# Design review of a minibinder against an archaeal MIP18 family-like protein

A proline set among the acidic side chains of a loop was the landmark of this site on the target, an archaeal MIP18 family-like domain-containing protein. Beside it lay a helical surface with both nonpolar and acidic residues.

Target sequence: MPTEEEVEEQLREVIDPELDINIVDLGLVREIDIEDDRVEILMTLTTPGCPLHSVFDEMVRQEVGGLPGVNEVDVELTFEPRWTPEEMSDEARNEIGHLPGMAGGF

The starting minibinder had 77 residues: SSPREEAKREIRRMVRRLLAKGVPENQAERAADLAMRVVDDVLREHRGDVSAATLIRHIRHIEKAMIIRDEKRRAAQ

The two are predicted to dock like this:
């Protein structure tokens, strides 16, 4: 059975190609639930209508599904609450500075 | 040719570009597998009504994510 820490480390391998930042540091991962060999990931996106949801879904499944003891990965999206730039780690915020359209996160 | 066949050709080009940048072969193969799954997911979601250009955009996003991940892994060594 994988640990939550091991799952989180694999999720850090999933990069948002528009922001060049992993989804954990972006604050997109809301919940990790591990039941035996099944991992459920609750996550959000920076915009609700993002056309890249399939890309994130498949990247998460590939990285987490590669862990020993994982046989099933479920990825679910939520937009409540909506993502804001405040959910990013301090490191991630410093790396990208102010993003156009995201400055209102204060 | 079909959007799926055009996407397959773009995936092969992606693999060549990844290898040329020094991305390990096993990681380039995983990227190709992932890209094919995304292409098939998008085609299924839209019942085949999706342009080759849309599929290629997804493939290029995957390629960029793989390059950035590879760069970060090397920097962490």
């Amino acid at each position: 059975m994988p640990t939550e820490e091991e799952v989180e480390e694999q999720l850090r391998e999933v990069i948002d190609p528009e922001l060049d930042i992993n989804i954990v540091d972006l604050g997109l991962v809301r919940e990790i639930d591990i039941e035996d060999d099944r991992v459920e990931i609750l996550m959000t996106l920076t915009t609700p209508g993002c056309p890249l949801h399939s890309v994130f879904d498949e990247m998460v499944r590939q990285e987490v599904g590669g862990l020993p003891g994982v046989n099933e990965v479920d990825v679910e999206l939520t937009f409540e609450p909506r993502w804001t730039p405040e959910e990013m780690s301090d490191e991630a915020r410093n790396e990208i500075g102010h993003l156009p359209g995201m400055a209102g996160g204060f | 040719s079909s959007p799926r066949e055009e996407a397959k050709r773009e995936i092969r080009r992606m693999v060549r570009r990844l290898l040329a940048k020094g991305v390990p072969e096993n990681q380039a193969e995983r990227a190709a597998d992932l890209a094919m799954r995304v292409v098939d997911d998008v085609l299924r979601e839209h019942r085949g009504d999706v342009s080759a250009a849309t599929l290629i955009r997804h493939i290029r996003h995957i390629e960029k994510a793989m390059i950035i991940r590879d760069e970060k892994r090397r920097a962490a060594q």

All structures and binding outcomes described here came from computation, and none was measured.

The binder's second helix ran along target residues H53 to E63, while its third crossed P51, L52 and V55 and reached the loop around that proline, P17. A script chose the mutations, and each variant was made from and compared with the incumbent, the best design up to that point.

## Helix 2 and the target helix

H46N made predicted affinity fall sharply. Binder H46, on helix 2, had no stable contact with the target, yet the asparagine variant could not be placed reliably. The contacts did not explain the loss.

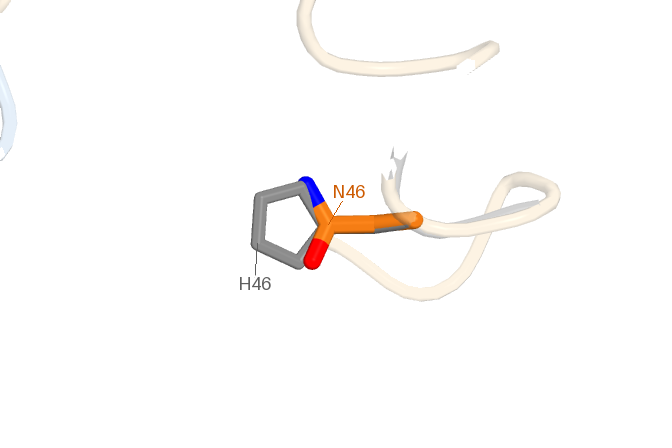
H46N overlaid on the earlier pose, with the old side chain gray and the new one orange; target residues, blue in the close-ups, were too distant to draw here. Here and below, any dashes link polar atoms that lie close in one sampled model; the text counts only contacts that most of the models share.

With L34F, predicted affinity also dropped a long way. Binder L34 had nestled against target E58, M59 and Q62, and no dependable binding arrangement emerged after the mutation. Phenylalanine kept the position nonpolar, so its larger, rigid ring was probably a poor match for the space.

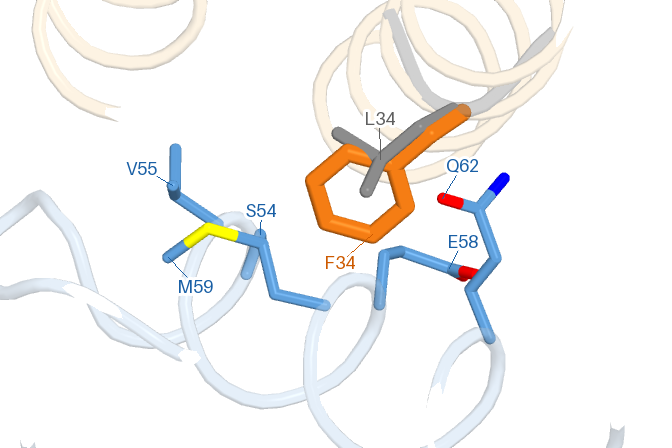
L34F overlaid on the earlier pose, beside target S54, V55, E58, M59 and Q62.

R30L/V38H brought a large fall in predicted affinity. Binder R30 had hydrogen-bonded to target Q62 through the binder backbone and formed a salt bridge with E63, while binder V38 had rested on target S54, V55 and E58. The variant's pose was uncertain. Removing the positive charge or putting a polar ring in a small nonpolar residue's place could each have contributed.

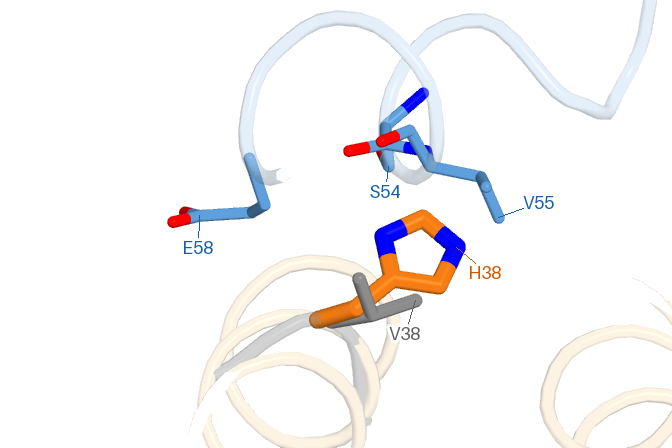
V38H overlaid on the earlier pose, with target S54, V55 and E58.

## The acidic loop and the P51 patch

Predicted affinity fell steeply for I68N. On helix 3, binder I68 had lain against I15 and D20 of the target loop, and the asparagine variant gave no trustworthy complex. Because the two side chains are similar in size, the result suggested a need for nonpolar surface here, despite the surrounding acids.

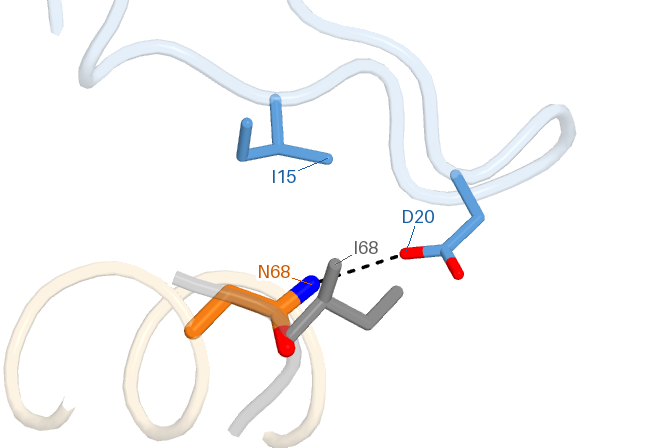
I68N beside target I15 and D20.

D41V/H58F lowered predicted affinity greatly. Binder D41 had sat near the like charges of target D57 and E58. Binder H58 had touched target P51 and V55 and hydrogen-bonded to the P51 backbone. Any relief from removing the acid may have been outweighed by the bulkier ring at 58, but without a reliable pose the cause stayed open.

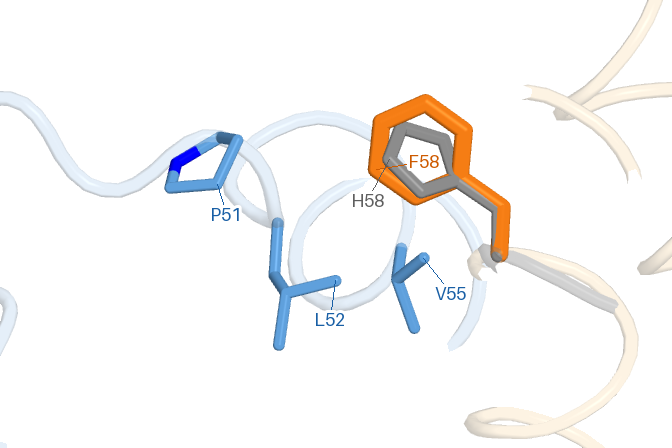
H58F overlaid on the earlier pose, near target P51, L52 and V55.

R30K/H58A raised predicted affinity and replaced the starting design as the incumbent. Binder K30 kept the contacts with target Q62 but lost the salt bridge to E63. Binder A58 gave up the hydrogen bond to target P51 and only grazed L52 and V55. Elsewhere, binder I68 gained contact with target P17, and binder K64 lost its bridge to target D20. A smaller residue at 58 may have let helix 3 settle more comfortably, although this pair did not separate the two effects.

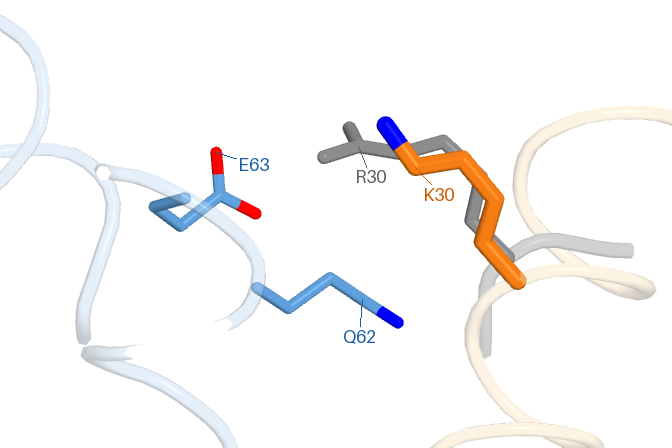
R30K beside target Q62 and E63.

## Both ends of the target helix

For R37Y/E45L, predicted affinity fell far below the incumbent's. Binder R37 had lain against target E58 and formed a salt bridge with it, and binder E45 had hydrogen-bonded to target H53. Tyrosine could not supply the charge, nor leucine the side-chain hydrogen bond. Either loss might explain why no convincing pose was found.

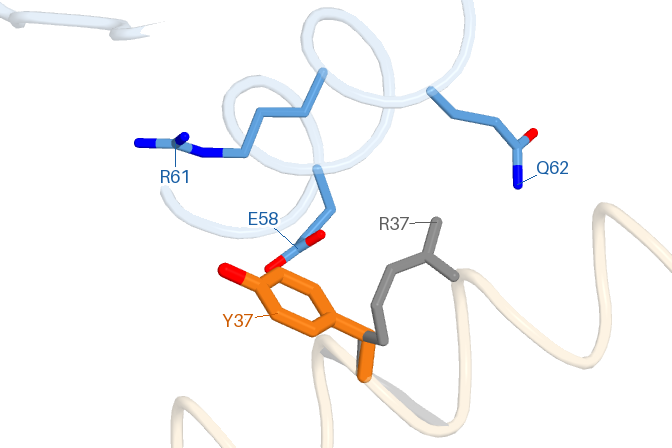
R37Y overlaid on the earlier pose, with target E58, R61 and Q62.

Predicted affinity rose with K30R/R57Y, which became the incumbent and retained A58. The restored binder R30 recovered its salt bridge to target E63. At binder position 57, arginine had touched only target L52, whereas tyrosine covered P51 too. Binder T54 and A58 also came against P51, and binder H46 reached target C50. An aromatic ring suits proline and leucine surfaces, so fuller coverage of this patch was a plausible cause, though the salt bridge had returned at the same time.

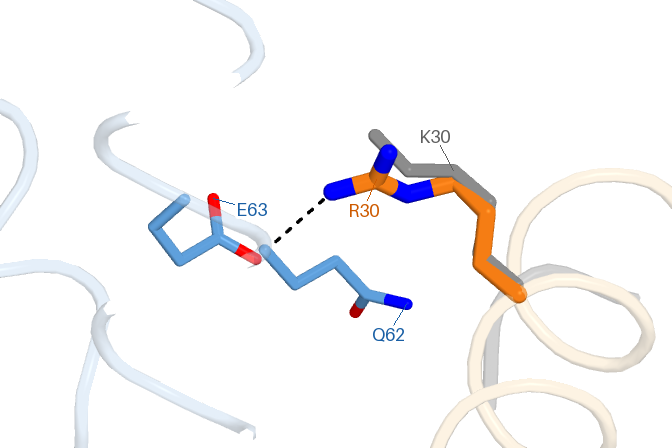
K30R with target Q62 and E63.

## Helix 3 and the acidic rim

A65V/R69H sent predicted affinity sharply down. Binder A65 had rested on target P17, while binder R69 had touched target E13 and paired with E63. The new complex could not be modelled with confidence. Valine may have crowded the proline, and the shorter, mostly neutral histidine was unlikely to replace arginine's salt bridge.

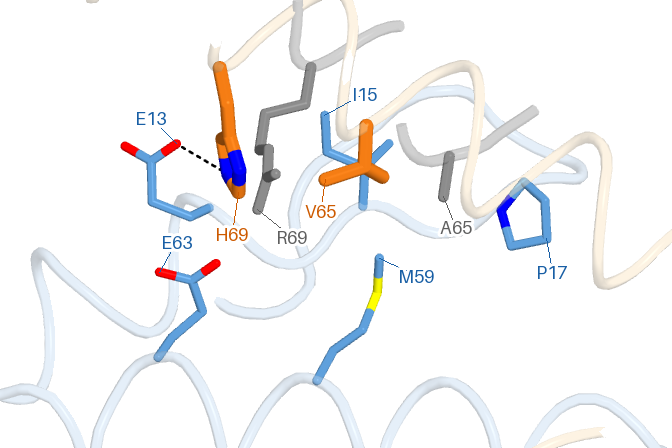
A65V/R69H among target E13, I15, P17, M59 and E63.

A large fall in predicted affinity followed D41E/A58V. Binder D41 had been close to the like charge of target E58, and its replacement merely brushed S54. Binder V58 touched target P51 as alanine had, but binder Y57 lost P51 and binder I62 lost target M59. The branched valine may have nudged helix 3 out of position, though the glutamate could not be ruled out.

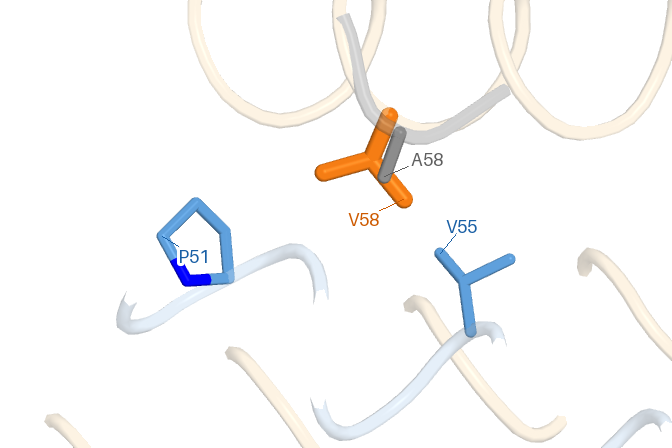
A58V beside target P51 and V55.

R37A/I68K cut predicted affinity heavily and left the pose unresolved. Alanine removed the charge with which binder R37 had paired with target E58. Lysine put a charge where binder I68 had covered target I15, P17 and D20. That second change echoed I68N in trading away nonpolar character, but either mutation could have done the damage.

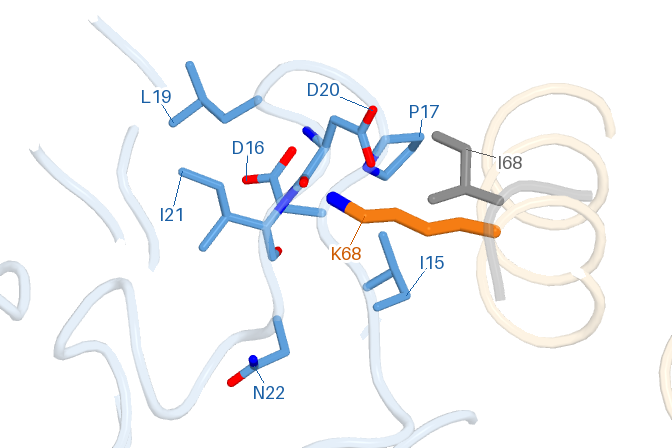
I68K overlaid on the earlier pose, with target loop residues including I15, P17 and D20.

With Y57L/R73P, predicted affinity fell markedly. Binder L57 kept target P51 but no longer reached L52. Proline at binder position 73 abolished the salt bridge to target E13 and, lacking a backbone amide hydrogen, may have disturbed the end of helix 3. Consistent with that, binder I68 lost target P17 and binder K72 lost target I15. New polar contacts, including a bridge from binder K64 to target D20, did not make up the difference.

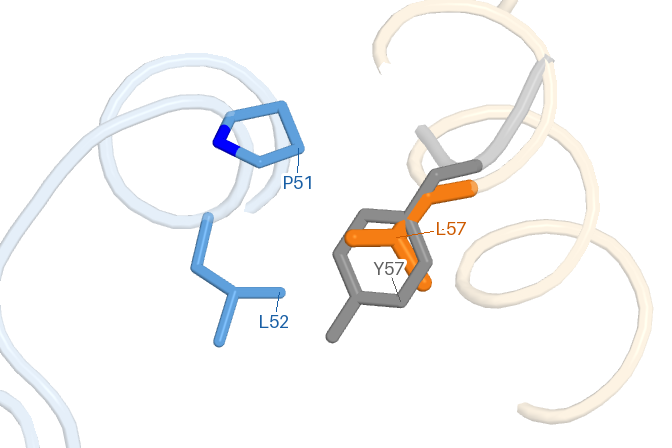
Y57L against target P51 and L52.

## Around target E58, Q62 and E63

R37H alone produced a steep fall in predicted affinity. Binder H37 still lay against target E58 but formed no salt bridge, and binder I62 lost contact with target M59. This isolated a position previously changed only in pairs. Tyrosine, alanine and histidine all lacked arginine's reach and dependable positive charge, which suggested that the ion pair mattered.

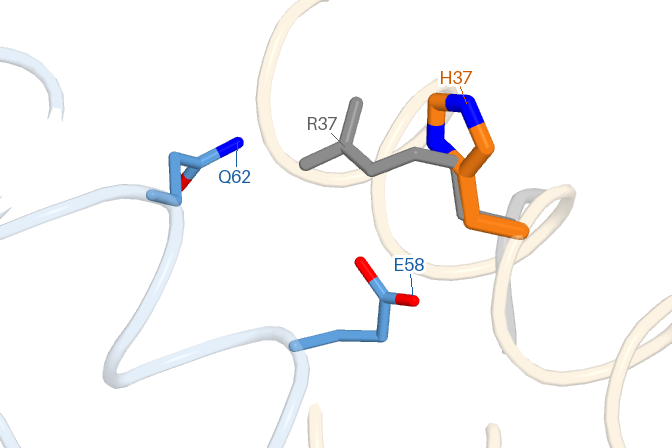
R37H beside target E58 and Q62.

Predicted affinity dropped substantially for R30E/K72T. Binder E30 still hydrogen-bonded to target Q62, but it faced E63 with a like charge where there had been a salt bridge. Binder K72 had touched target I15 and paired with D20, whereas threonine made no lasting contact. Binder I62 and I68 also lost some packing. Both mutations made the binder more negative against an acidic surface, a likely shared liability.

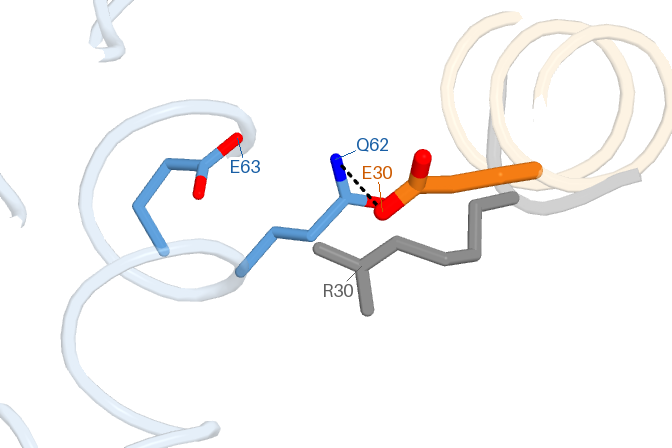
R30E near target Q62 and E63.

## Between target P17 and F56

H61F lifted predicted affinity and was carried forward in the new incumbent. Binder H61 had touched target P17 and L52. Phenylalanine kept both and added V55 and F56, spanning the target's loop and helix. A larger, wholly nonpolar ring appeared to fill this hydrophobic space better, and the gain came despite the loss of the hydrogen bond from binder E45 to target H53.

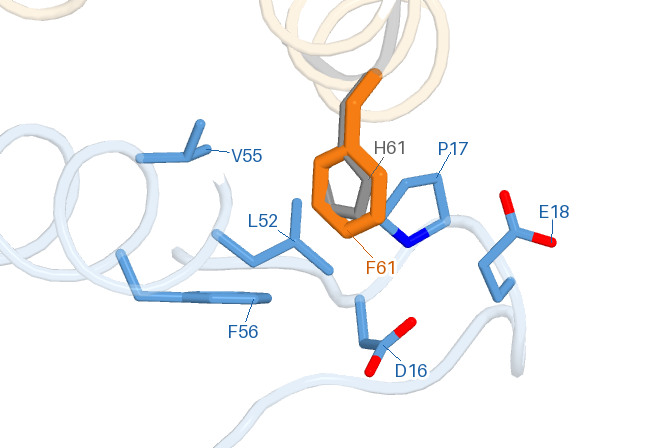
H61F among target D16, P17, E18, L52, V55 and F56.

L34S/F61V caused predicted affinity to fall a long way. Binder S34 hydrogen-bonded to target E58 but gave up leucine's contacts with M59 and Q62. Binder V61 touched target P17, V55 and M59 while losing L52 and F56. Binder R30 also let go of target Q62 and E63. Shrinking two nonpolar side chains probably left the interface underfilled, though their separate shares were unknown.

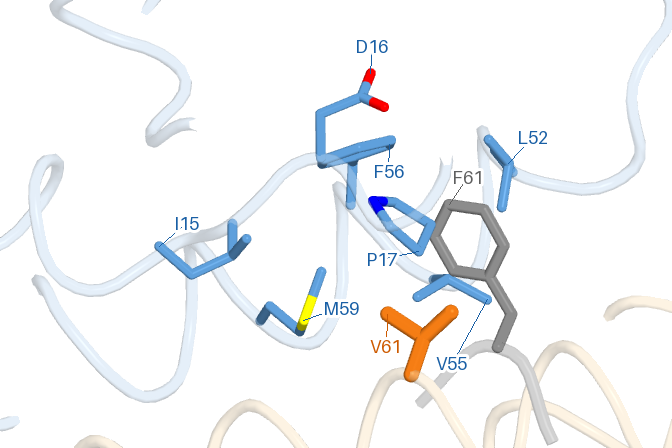
F61V with target residues including P17, L52, V55, F56 and M59.

## The charged edges and the nonpolar centre

R73K left predicted affinity essentially unchanged, and the incumbent stayed. Lysine preserved the salt bridge from binder position 73 to target E13, suggesting that either positive side chain could serve. Elsewhere, binder L34 lost contact with target Q62 at no evident cost.

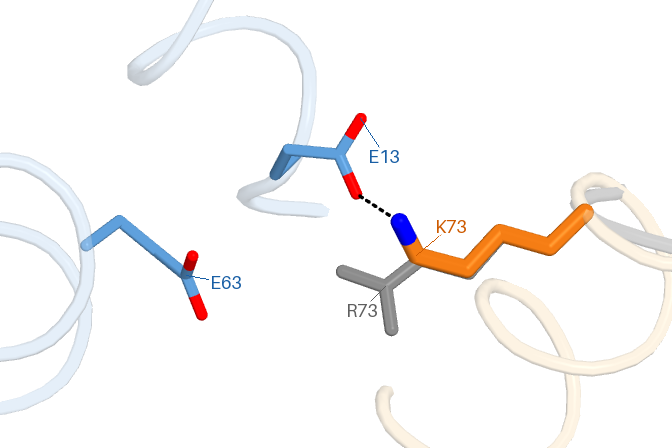
R73K with target E13 and E63.

Predicted affinity held about level with R30K, so the incumbent kept its arginine. Binder K30 maintained the backbone hydrogen bond and packing with target Q62 but lacked the bridge to E63, which therefore seemed dispensable. By inference, the earlier gains involving position 30 owed more to H58A and R57Y, although those arose in different backgrounds.

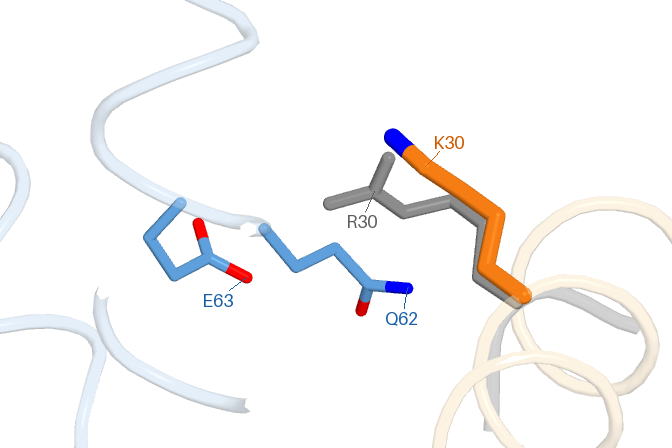
R30K next to target Q62 and E63.

D41R/F61Y made little difference to predicted affinity and was not adopted. Binder R41 replaced an unfavorable approach to target E58 with salt bridges to D57 and E58, but came near the positive target R61. Binder Y61 touched the same target residues as phenylalanine. Binder L34 and V42 lost contacts with target Q62 and P51, respectively, while new hydrogen bonds formed elsewhere. The mutations may each have been neutral, or their effects may have cancelled.

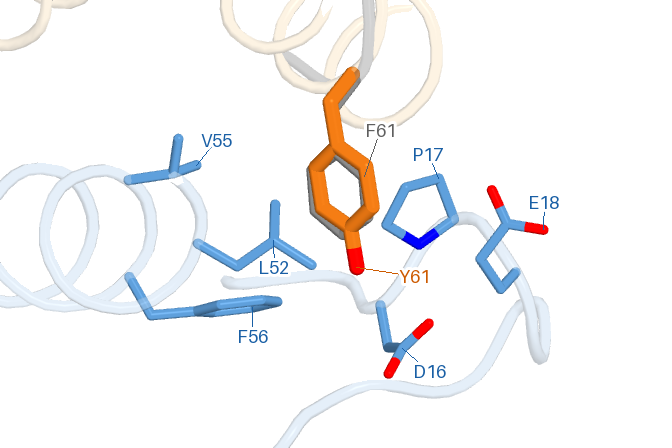
F61Y among target D16, P17, E18, L52, V55 and F56.

## The whole interface

The best design overall was the H61F variant, which differed from the start by R57Y/H58A/H61F: SSPREEAKREIRRMVRRLLAKGVPENQAERAADLAMRVVDDVLREHRGDVSAATLIYAIRFIEKAMIIRDEKRRAAQ

Its predicted affinity was far above that of the starting design, and its interface was modelled with confidence. All the retained mutations lay close together on helix 3.

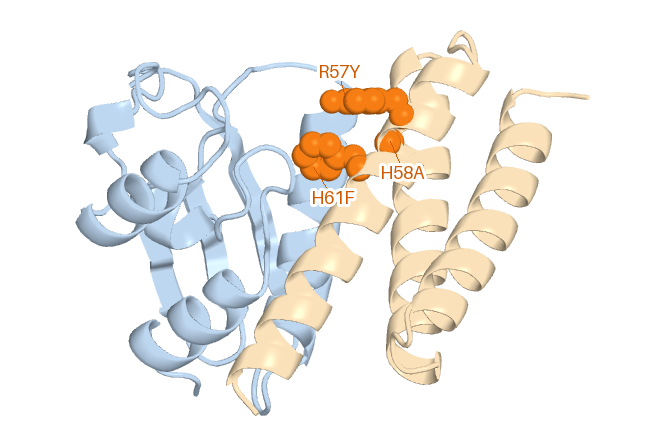
The final complex, with the target pale blue, the binder pale orange and the side chains that differ from the start shown as orange spheres.

The predictions favored a nonpolar centre over target P17, P51, L52, V55 and F56. Phenylalanine at binder position 61 had the clearest support, with tyrosine tolerated alongside D41R. An aromatic residue at 57 and a small one at 58 were favored too, though only in paired mutations. On either side, binder L34 and I68 supplied aliphatic packing that phenylalanine and asparagine, respectively, did not replace. Binder V38 and A65 also seemed worth keeping, on weaker evidence.

Around that centre, the predictions favored positive side chains facing the target's acids, above all binder R37 opposite target E58. Arginine and lysine served about equally at binder positions 30 and 73. Binder H46 was sensitive for reasons that remained unclear. The changes to avoid, judging by predicted affinity, were a bulky ring at 34, a polar residue at 68 and the loss of arginine at 37. Paired mutations also cautioned against shrinking 34 and 61, placing an acid at 30, and putting proline into helix 3.